# Design review: a minibinder against an ACT domain-containing protein

The target was an ACT domain-containing protein from unclassified Planctomycetota.

Target sequence, possibly a single domain: MGGSIGEGTTNELRTGRDRDYPSIRQFSIFSPNKVGALQNLVRLIETHRLRVCALSVSDSAECAIIRLVVTHPERAFELLEQDGYAFTEVDLLVVELPNRPQPTLAICSTLLQAEINIQYCFPMTVRPYGRPALAFKVDDHEQASNVLDSNGFIVLTENDLEA

Starting binder sequence: DDDDDDDDYVFVVVTKKGNKIYIYVYYYDDDGDYEVDEFVFEAEDFTFFDLLDLFFDIVDEFSDSGYSLIFSVIYFTDDDLTLILVFKRR

In silico complex, binder last:
């Protein structure tokens, strides 16, 4: 029952069923805090012709949690399994930045006004359709997606990552 | 194309530490030699979302200068937040 449980590993009722709202898969990879561990992971991904779409690291005394978004997540799953990584999967809400001042605050305030908790967020490295995007882990993905759509924000899907 | 060498890279390291933001920009040439610029800003009222906006502003600046972002990571530690961006000349 370590610190790797709670976010993205909880039973959110959508595990193993079809999604009817946009979602992008994140891998949460539990890595020892060793020099070169992140570089080795990135090299593994890229040498197998997958693209790193976003990367975030939360560091602790004994291990790091590497949060990875990649193209072709089904193949990434197989690669991570074959190479013996310890990981879980998380659904992310990925939102295109609006063309206005303080665009990240605009997204976050909309979610907070709807009483949706943001557990974490990080920027996308890729720019689908040439536009910047921000990834969120939220406690109510379906409501968050609906609220953002109702407020004119664009929520991306996995097919968009390669656009 | 104004350069036939795909190995020209720029590394941007942004660290928010205490009440300050440190930005280091490393310009690497073909030989692996580099020059570095340092920028320091006061950050007392600078939110995490302002830092994310800064990330995107940096990407826009280098994209306009003929670079593509090929790698980025955000590190969260107990006391610090660090952004690392790697750009490659197009």
């Amino acid at each position: 029952m370590g610190g790797s449980i709670g976010e993205g590993t909880t039973n959110e009722l959508r595990t193993g069923r079809d999604r009817d709202y946009p979602s992008i898969r994140q891998f949460s990879i539990f890595s020892p805090n060793k020099v070169g561990a992140l570089q080795n992971l990135v090299r593994l991904i890229e040498t197998h012709r997958l693209r790193v779409c976003a990367l975030s690291v939360s560091d602790s005394a004994e291990c790091a949690i590497i949060r990875l978004v990649v193209t072709h997540p089904e193949r990434a799953f197989e690669l991570l399994e074959q190479d013996g990584y310890a990981f879980t999967e998380v659904d992310l809400l990925v939102v295109e930045l609006p063309n206005r001042p303080q665009p990240t605050l605009a997204i976050c305030s909309t979610l907070l006004q709807a009483e949706i908790n943001i557990q974490y967020c990080f920027p996308m490295t890729v720019r689908p359709y040439g536009r910047p995007a921000l990834a969120f882990k939220v406690d109510d993905h379906e409501q968050a997606s609906n609220v953002l759509d109702s407020n004119g924000f664009i929520v991306l899907t996995e097919n968009d990552l390669e656009a | 194309d104004d350069d036939d060498d795909d190995d020209d890279y720029v590394f941007v390291v942004v660290t928010k530490k205490g009440n300050k933001i440190y930005i280091y920009v490393y310009y690497y040439d073909d030989d692996g030699d580099y020059e570095v610029d340092e920028f320091v800003f006061e950050a007392e009222d600078f939110t995490f979302f302002d830092l994310l906006d800064l990330f995107f502003d940096i990407v826009d600046e280098f994209s306009d200068s003929g670079y593509s972002l090929i790698f980025s990571v955000i590190y969260f530690t107990d006391d610090d937040l660090t952004l690392i961006l790697v750009f490659k000349r197009r």

All structures and changes in binding described here were predicted by computation, and none was measured.

## Trial 1: F55L and F56W

The starting design, the first template, received two helix mutations, F55L and F56W. Binder Phe55 had rested on target Pro123, while Phe56 had filled a pocket lined by target Leu97, Thr104, Pro123, Pro132, Ala133 and Leu134. Predicted affinity was much lower, and no reliable bound structure emerged. Tryptophan may have been too large for the pocket, although the smaller Leu55 could also have contributed.

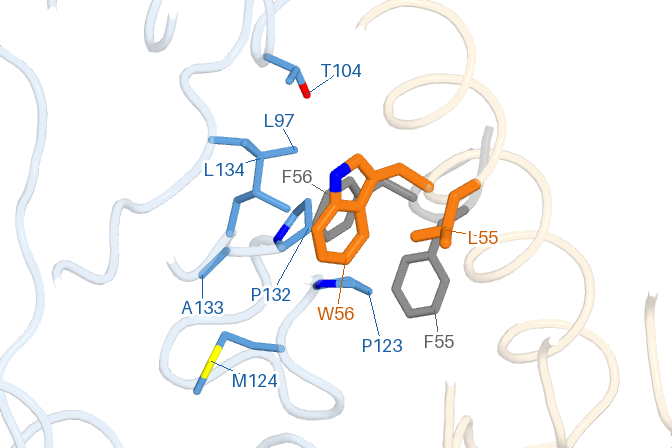
F56W and F55L near target Leu97, Pro123 and Leu134, with old side chains gray, new ones orange and target residues blue. Throughout, dashed lines are the polar contacts of just the one model drawn; the text follows the consensus of the predictions, so the two can differ.

## Trial 2: F56I and S72N

F56I changed the same pocket residue, and S72N replaced a binder strand serine that had hydrogen-bonded to target Thr125. The pair was predicted to weaken binding greatly. The binder could not be placed with confidence, so a poor fit of branched isoleucine and a disturbed serine bond both remained possible causes.

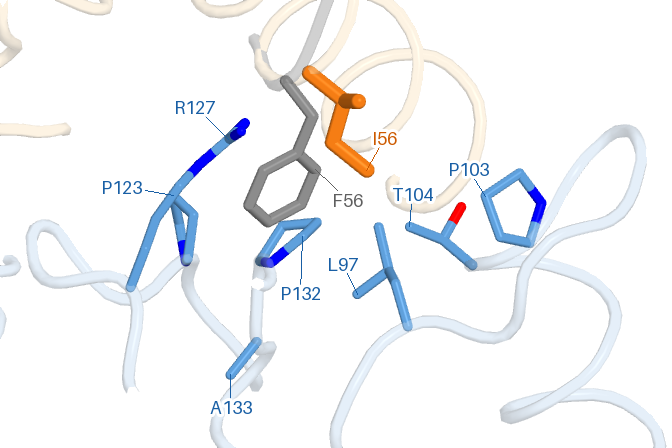
F56I, overlaid on the template's pose, among target Leu97, Thr104, Pro123 and Pro132.

## Trial 3: D60I and F76W

D60I replaced the binder aspartate that had formed a salt bridge with target Arg127. F76W enlarged a residue whose backbone had paired with target Val57 and Asp59. Predicted affinity was lower. Trp76 kept the pairing and binder Tyr75 gained a hydrogen bond to target Asp59, but Ile60 only grazed the arginine. The lost charge pair was a plausible cause, though it was not tested alone.

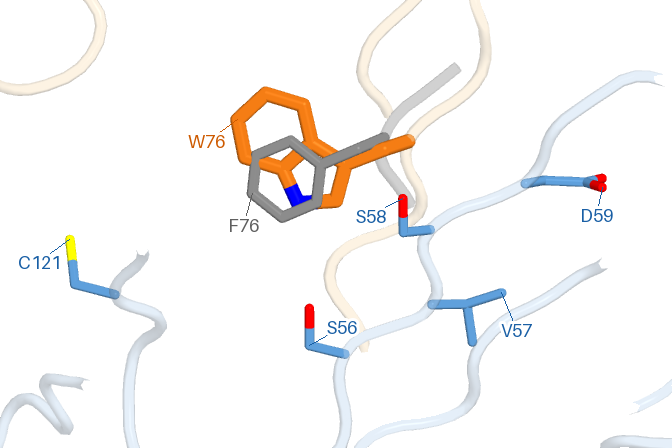
F76W beside target Val57, Ser58, Asp59 and Cys121.

## Trial 4: F71Y and S72E

F71Y added a hydroxyl to a binder ring that had lain against target Val42 and Leu55, and S72E replaced the serine bonded to target Thr125. Predicted affinity fell sharply, and the binding arrangement became uncertain. Burying a hydroxyl among hydrophobic residues could have been costly, as could fitting a long, charged side chain into a serine's space.

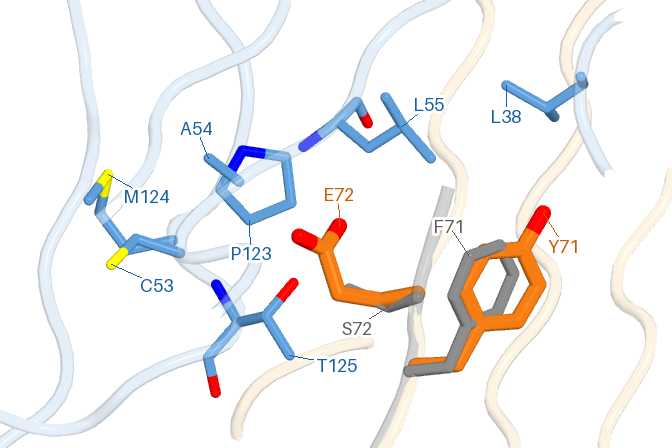
F71Y and S72E, overlaid on the template's pose, near target Leu55, Pro123 and Thr125.

## Trial 5: F49T, V59Y and F76N

This trial combined F49T, V59Y and F76N. Binder Phe49 had touched target Leu105 and Cys108 and made a backbone hydrogen bond to Thr104. Binder Val59 had met target Arg127, and Phe76 had paired with the target strand. Binding was predicted to be far weaker.

Tyr59 and Asn76 preserved their predecessors' contacts, but Thr49 merely leaned on target Thr104. Binder Phe56 also lost part of its pocket, and Ile74 lost its backbone bond to target Leu55. Shrinking residue 49 may have unsettled the wider interface, although the mutations were not separated.

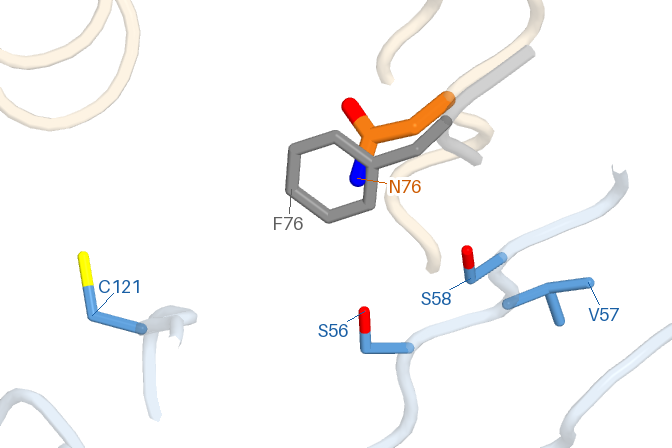
F76N alongside target Ser56, Val57, Ser58 and Cys121.

## Trial 6: I70V, S72V and V73P

I70V, S72V and V73P all fell in the binder's pairing strand. Ile70 had brushed target Thr125, Ser72 had hydrogen-bonded to it, and Val73 had contacted target Leu55. The variant had much lower predicted affinity and no dependable docked structure. Proline lacks a backbone NH and tends to disrupt strands, while valine cannot reproduce serine's side-chain hydrogen bond; either could have mattered.

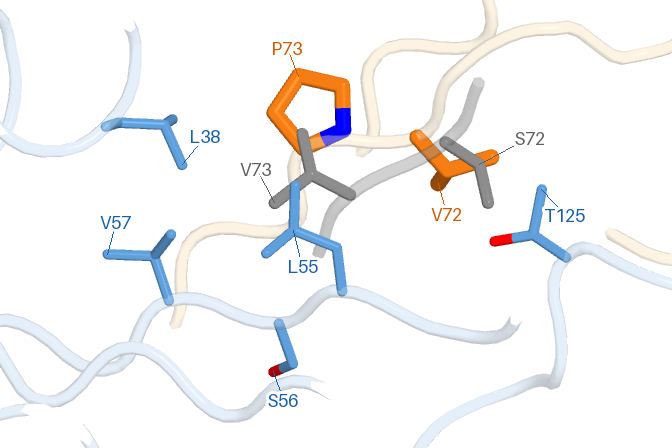
V73P and S72V with target Leu55, Ser56, Val57 and Thr125.

## Trial 7: F49M and I74V

F49M replaced the binder ring lying on target Leu105 and Cys108. I74V shortened a residue that had touched target Ser56 and paired with the backbone of Leu55 and Val57. Together they were predicted to weaken binding. Met49 retained the old contacts, and Val74 kept the pairing while reaching target Pro123, so the contacts offered little explanation. Flexible methionine may have been a poorer fit than a rigid ring.

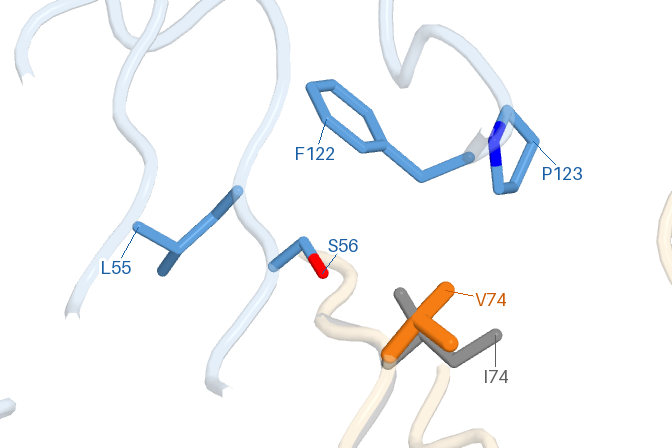
I74V near target Leu55, Ser56, Phe122 and Pro123.

## Trial 8: Y75F and F76E

Y75F removed the hydroxyl from a binder ring resting on target Val57. F76E put an acid where the backbone had paired with target Val57 and Asp59. Predicted affinity was higher, and this variant became the template.

Both positions kept their contacts, while binder Leu52 lost touch with target Thr104, none of which explained the gain. Because residue 76 bound through its backbone, its ring was probably dispensable, but neither mutation could be credited alone.

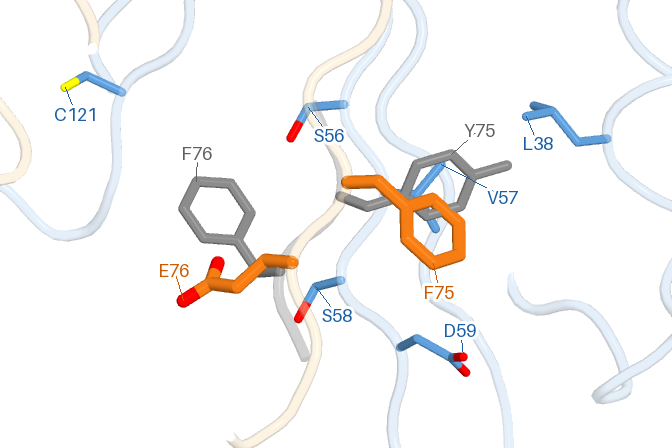
F76E and Y75F beside target Ser56, Val57, Ser58 and Asp59.

## Trial 9: I74V, F75I and L81I

The new template received I74V, F75I and L81I. Binder Ile74 had paired with the target strand and touched its Ser56, Phe75 had rested on target Val57, and Leu81 had made no lasting target contact. The combination was predicted to strengthen binding, and all three mutations were carried forward.

Val74 kept the backbone pairing and met target Pro123, Ile75 only skimmed target Val57, and Ile81 stayed outside the interface. The strand preference of beta-branched residues may have helped. I74V had also appeared in the unfavorable trial 7, so its own effect remained unclear.

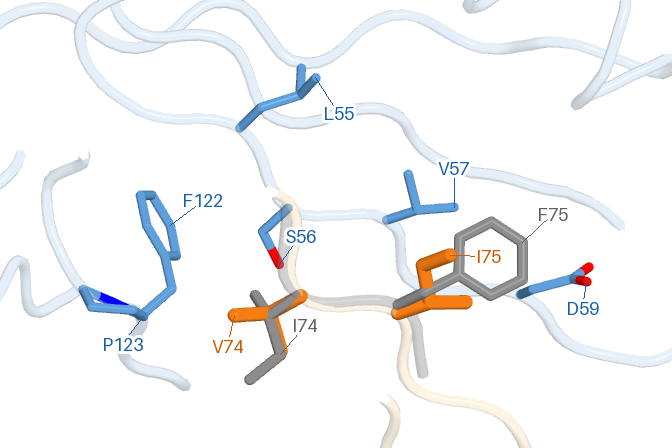
I74V and F75I near target Leu55, Val57 and Pro123.

## Trial 10: D45N and S65Y

D45N altered a binder loop and S65Y the helix, at positions with no consistent target contact. Predicted affinity was essentially unchanged, and the template was kept. Neither new side chain engaged the target, which probably accounted for the neutral result.

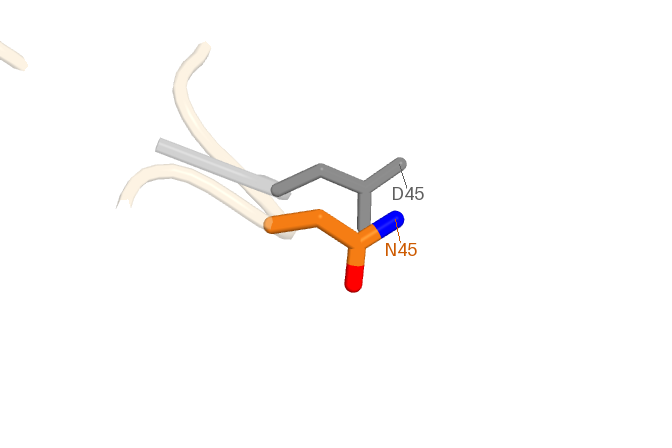
D45N, with no target residue close enough to be shown.

## Trial 11: L52F and F56L

L52F and F56L exchanged the side chains of two helix positions. Binder Leu52 had touched target Pro123 and Leu134, next to Phe56 in its pocket. The exchange was predicted to weaken binding severely. Leu56 reached only target Leu97, Phe52 traded target Leu134 for Cys121, and binder Phe49 lost its backbone bond to target Thr104. A ring one turn away apparently could not make up for an underfilled pocket.

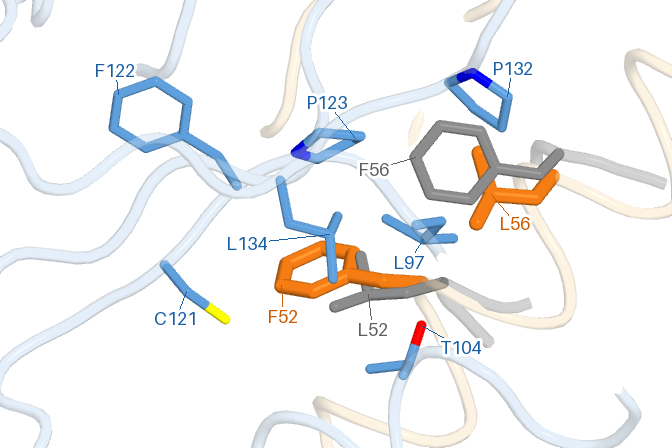
F56L and L52F among target Leu97, Cys121, Pro123 and Leu134.

## Trial 12: F56W, F71Y and E76K

F56W enlarged the binder's pocket residue, F71Y modified the ring against target Val42 and Leu55, and E76K reversed the charge of a residue paired with target Val57 and Asp59. Predicted affinity was far lower, with no trustworthy model of the complex. F56W and F71Y had each appeared in an earlier, similar result, so little could be inferred about lysine.

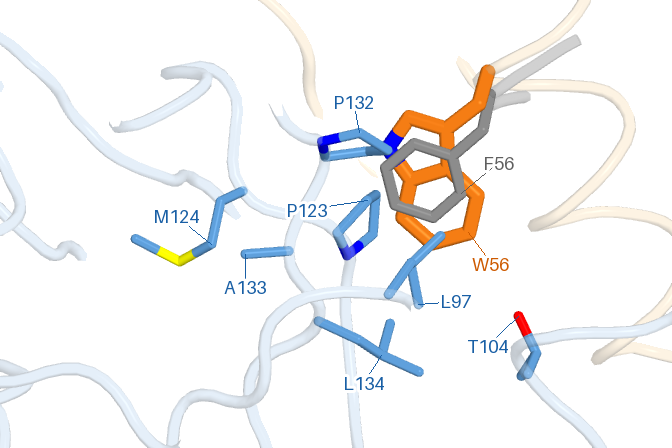
F56W amid target Leu97, Thr104, Pro123, Pro132 and Leu134.

## Trial 13: F49L, L52I and D60Q

F49L, L52I and D60Q ran along the binder helix, where Phe49 had contacted target Thr104 and Cys108, Leu52 had touched target Pro123 and Leu134, and Asp60 had paired with target Arg127. The result was lower predicted affinity.

Leu49 and Ile52 kept those partners. Gln60 replaced the salt bridge with a hydrogen bond, and binder Val59 lost contact with the arginine. Together with trial 3, this suggested that the negative charge mattered, though neither trial isolated it.

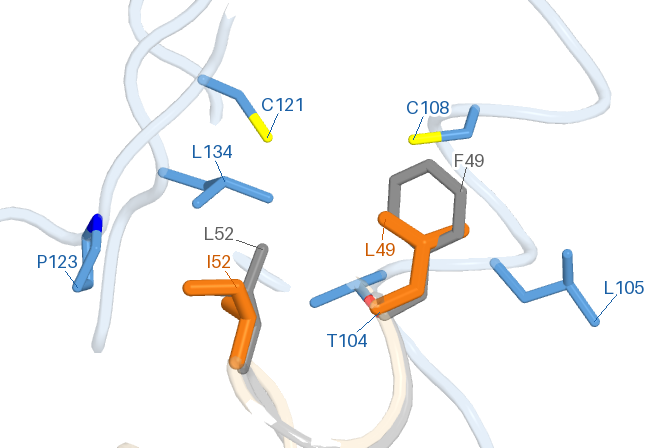
L52I and F49L near target Thr104, Leu105, Cys108 and Leu134.

## Trial 14: F49S, D50H and V73I

F49S removed the binder ring on target Cys108, D50H changed a residue at the fringe of target Gln102, and V73I lengthened one touching target Leu55 and Ser56. A large drop in predicted affinity followed. Ile73 reached target Leu38, Leu55 and Val57, and His50 remained peripheral. Ser49 lost both the cysteine contact and the backbone bond to target Thr104, echoing trial 5 and suggesting that small polar residues suited this position poorly.

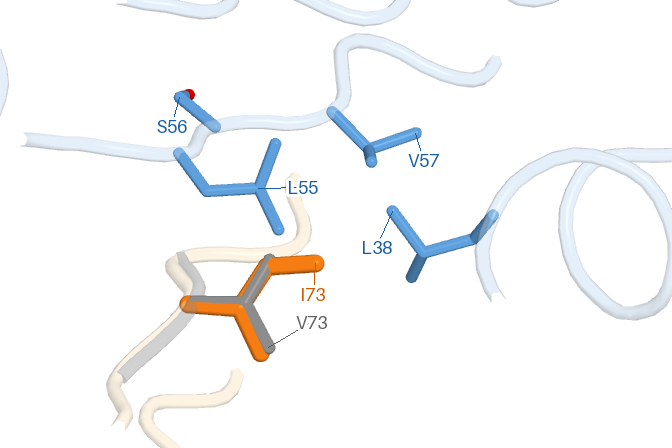
V73I with target Leu38, Leu55, Ser56 and Val57.

## Trial 15: L52W, F56Y and E76N

L52W enlarged the binder residue on target Pro123 and Leu134, F56Y added a hydroxyl to the pocket ring, and E76N neutralized a strand-pairing residue. These mutations were predicted to weaken binding substantially.

Tyr56 formed new hydrogen bonds to the backbone of target Met124 and Ala133, and Trp52 also reached target Thr104 and Cys121. However, Tyr56 no longer lay against target Thr104 or Leu134, and binder Phe49 lost its backbone bond. The added bulk may have displaced the helix at a cost the new bonds could not repay.

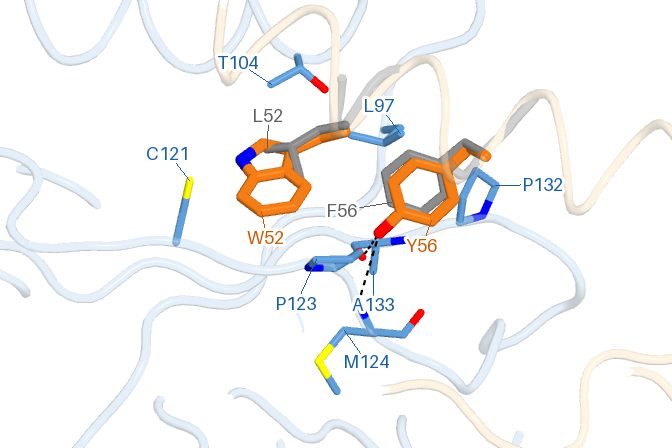
F56Y and L52W among target Cys121, Pro123, Met124 and Ala133.

## Trial 16: L52I, F55H and F71H

L52I and F55H changed two binder residues that had covered target Pro123, and F71H replaced the ring on target Val42 and Leu55. Predicted affinity was much lower. His55 still touched the proline, but Ile52 did not, and His71 made only glancing contacts. Binder Phe56 also lost target Ala133 and Leu134. Smaller, more polar histidines probably matched these hydrophobic surfaces poorly, although Ile52 may have contributed.

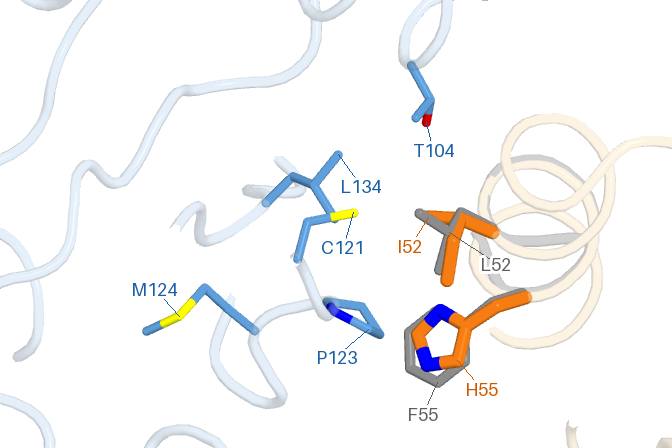
L52I and F55H near target Thr104, Pro123 and Leu134.

## The final design and what the target wants

The best design came from trial 9. It carried I74V, Y75I, F76E and L81I relative to the start, with higher predicted affinity and a confidently modelled interface.

Final binder sequence: DDDDDDDDYVFVVVTKKGNKIYIYVYYYDDDGDYEVDEFVFEAEDFTFFDLLDLFFDIVDEFSDSGYSLIFSVVIETDDDITLILVFKRR

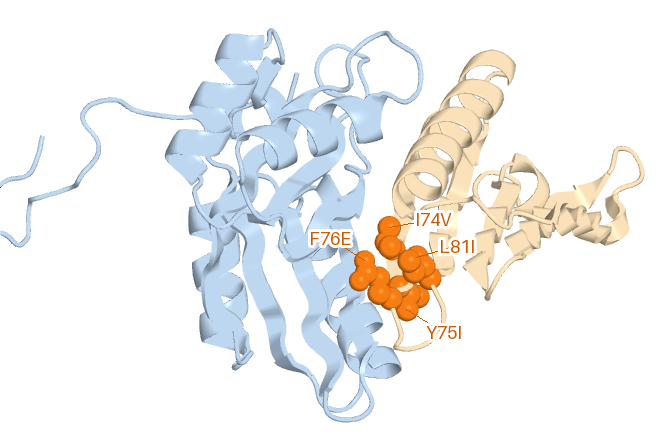
The final complex, with the target pale blue, the binder pale orange and side chains that differ from the start as orange spheres.

The predictions favored a binder with a hydrophobic helix face and a strand paired along target Leu55 to Asp59. Since every trial combined mutations, the preferences at single positions were inferences.

On the binder helix, they favored Phe56 in the pocket, Leu52 and Phe55 over target Pro123, and Phe49 against target Cys108. Acidic residues supplied the polar contacts, with binder Asp60 bridging to target Arg127 and binder Asp53 hydrogen-bonding to target Thr104. Asp53 was never varied, nor was binder Phe48, which touched target Cys121.

On the binder strand, they favored Phe71 against target Val42 and Leu55, a small Ser72 bonded to target Thr125, and beta-branched residues at 73 to 75. Positions 74 and 76 bound largely through their backbones, and the stretch from 74 to 76 offered the most room for change.

The predictions argued against resizing Phe56, adding bulk at 52, placing polar residues at 49 or 71, removing the charge at 60, or putting proline in the pairing strand.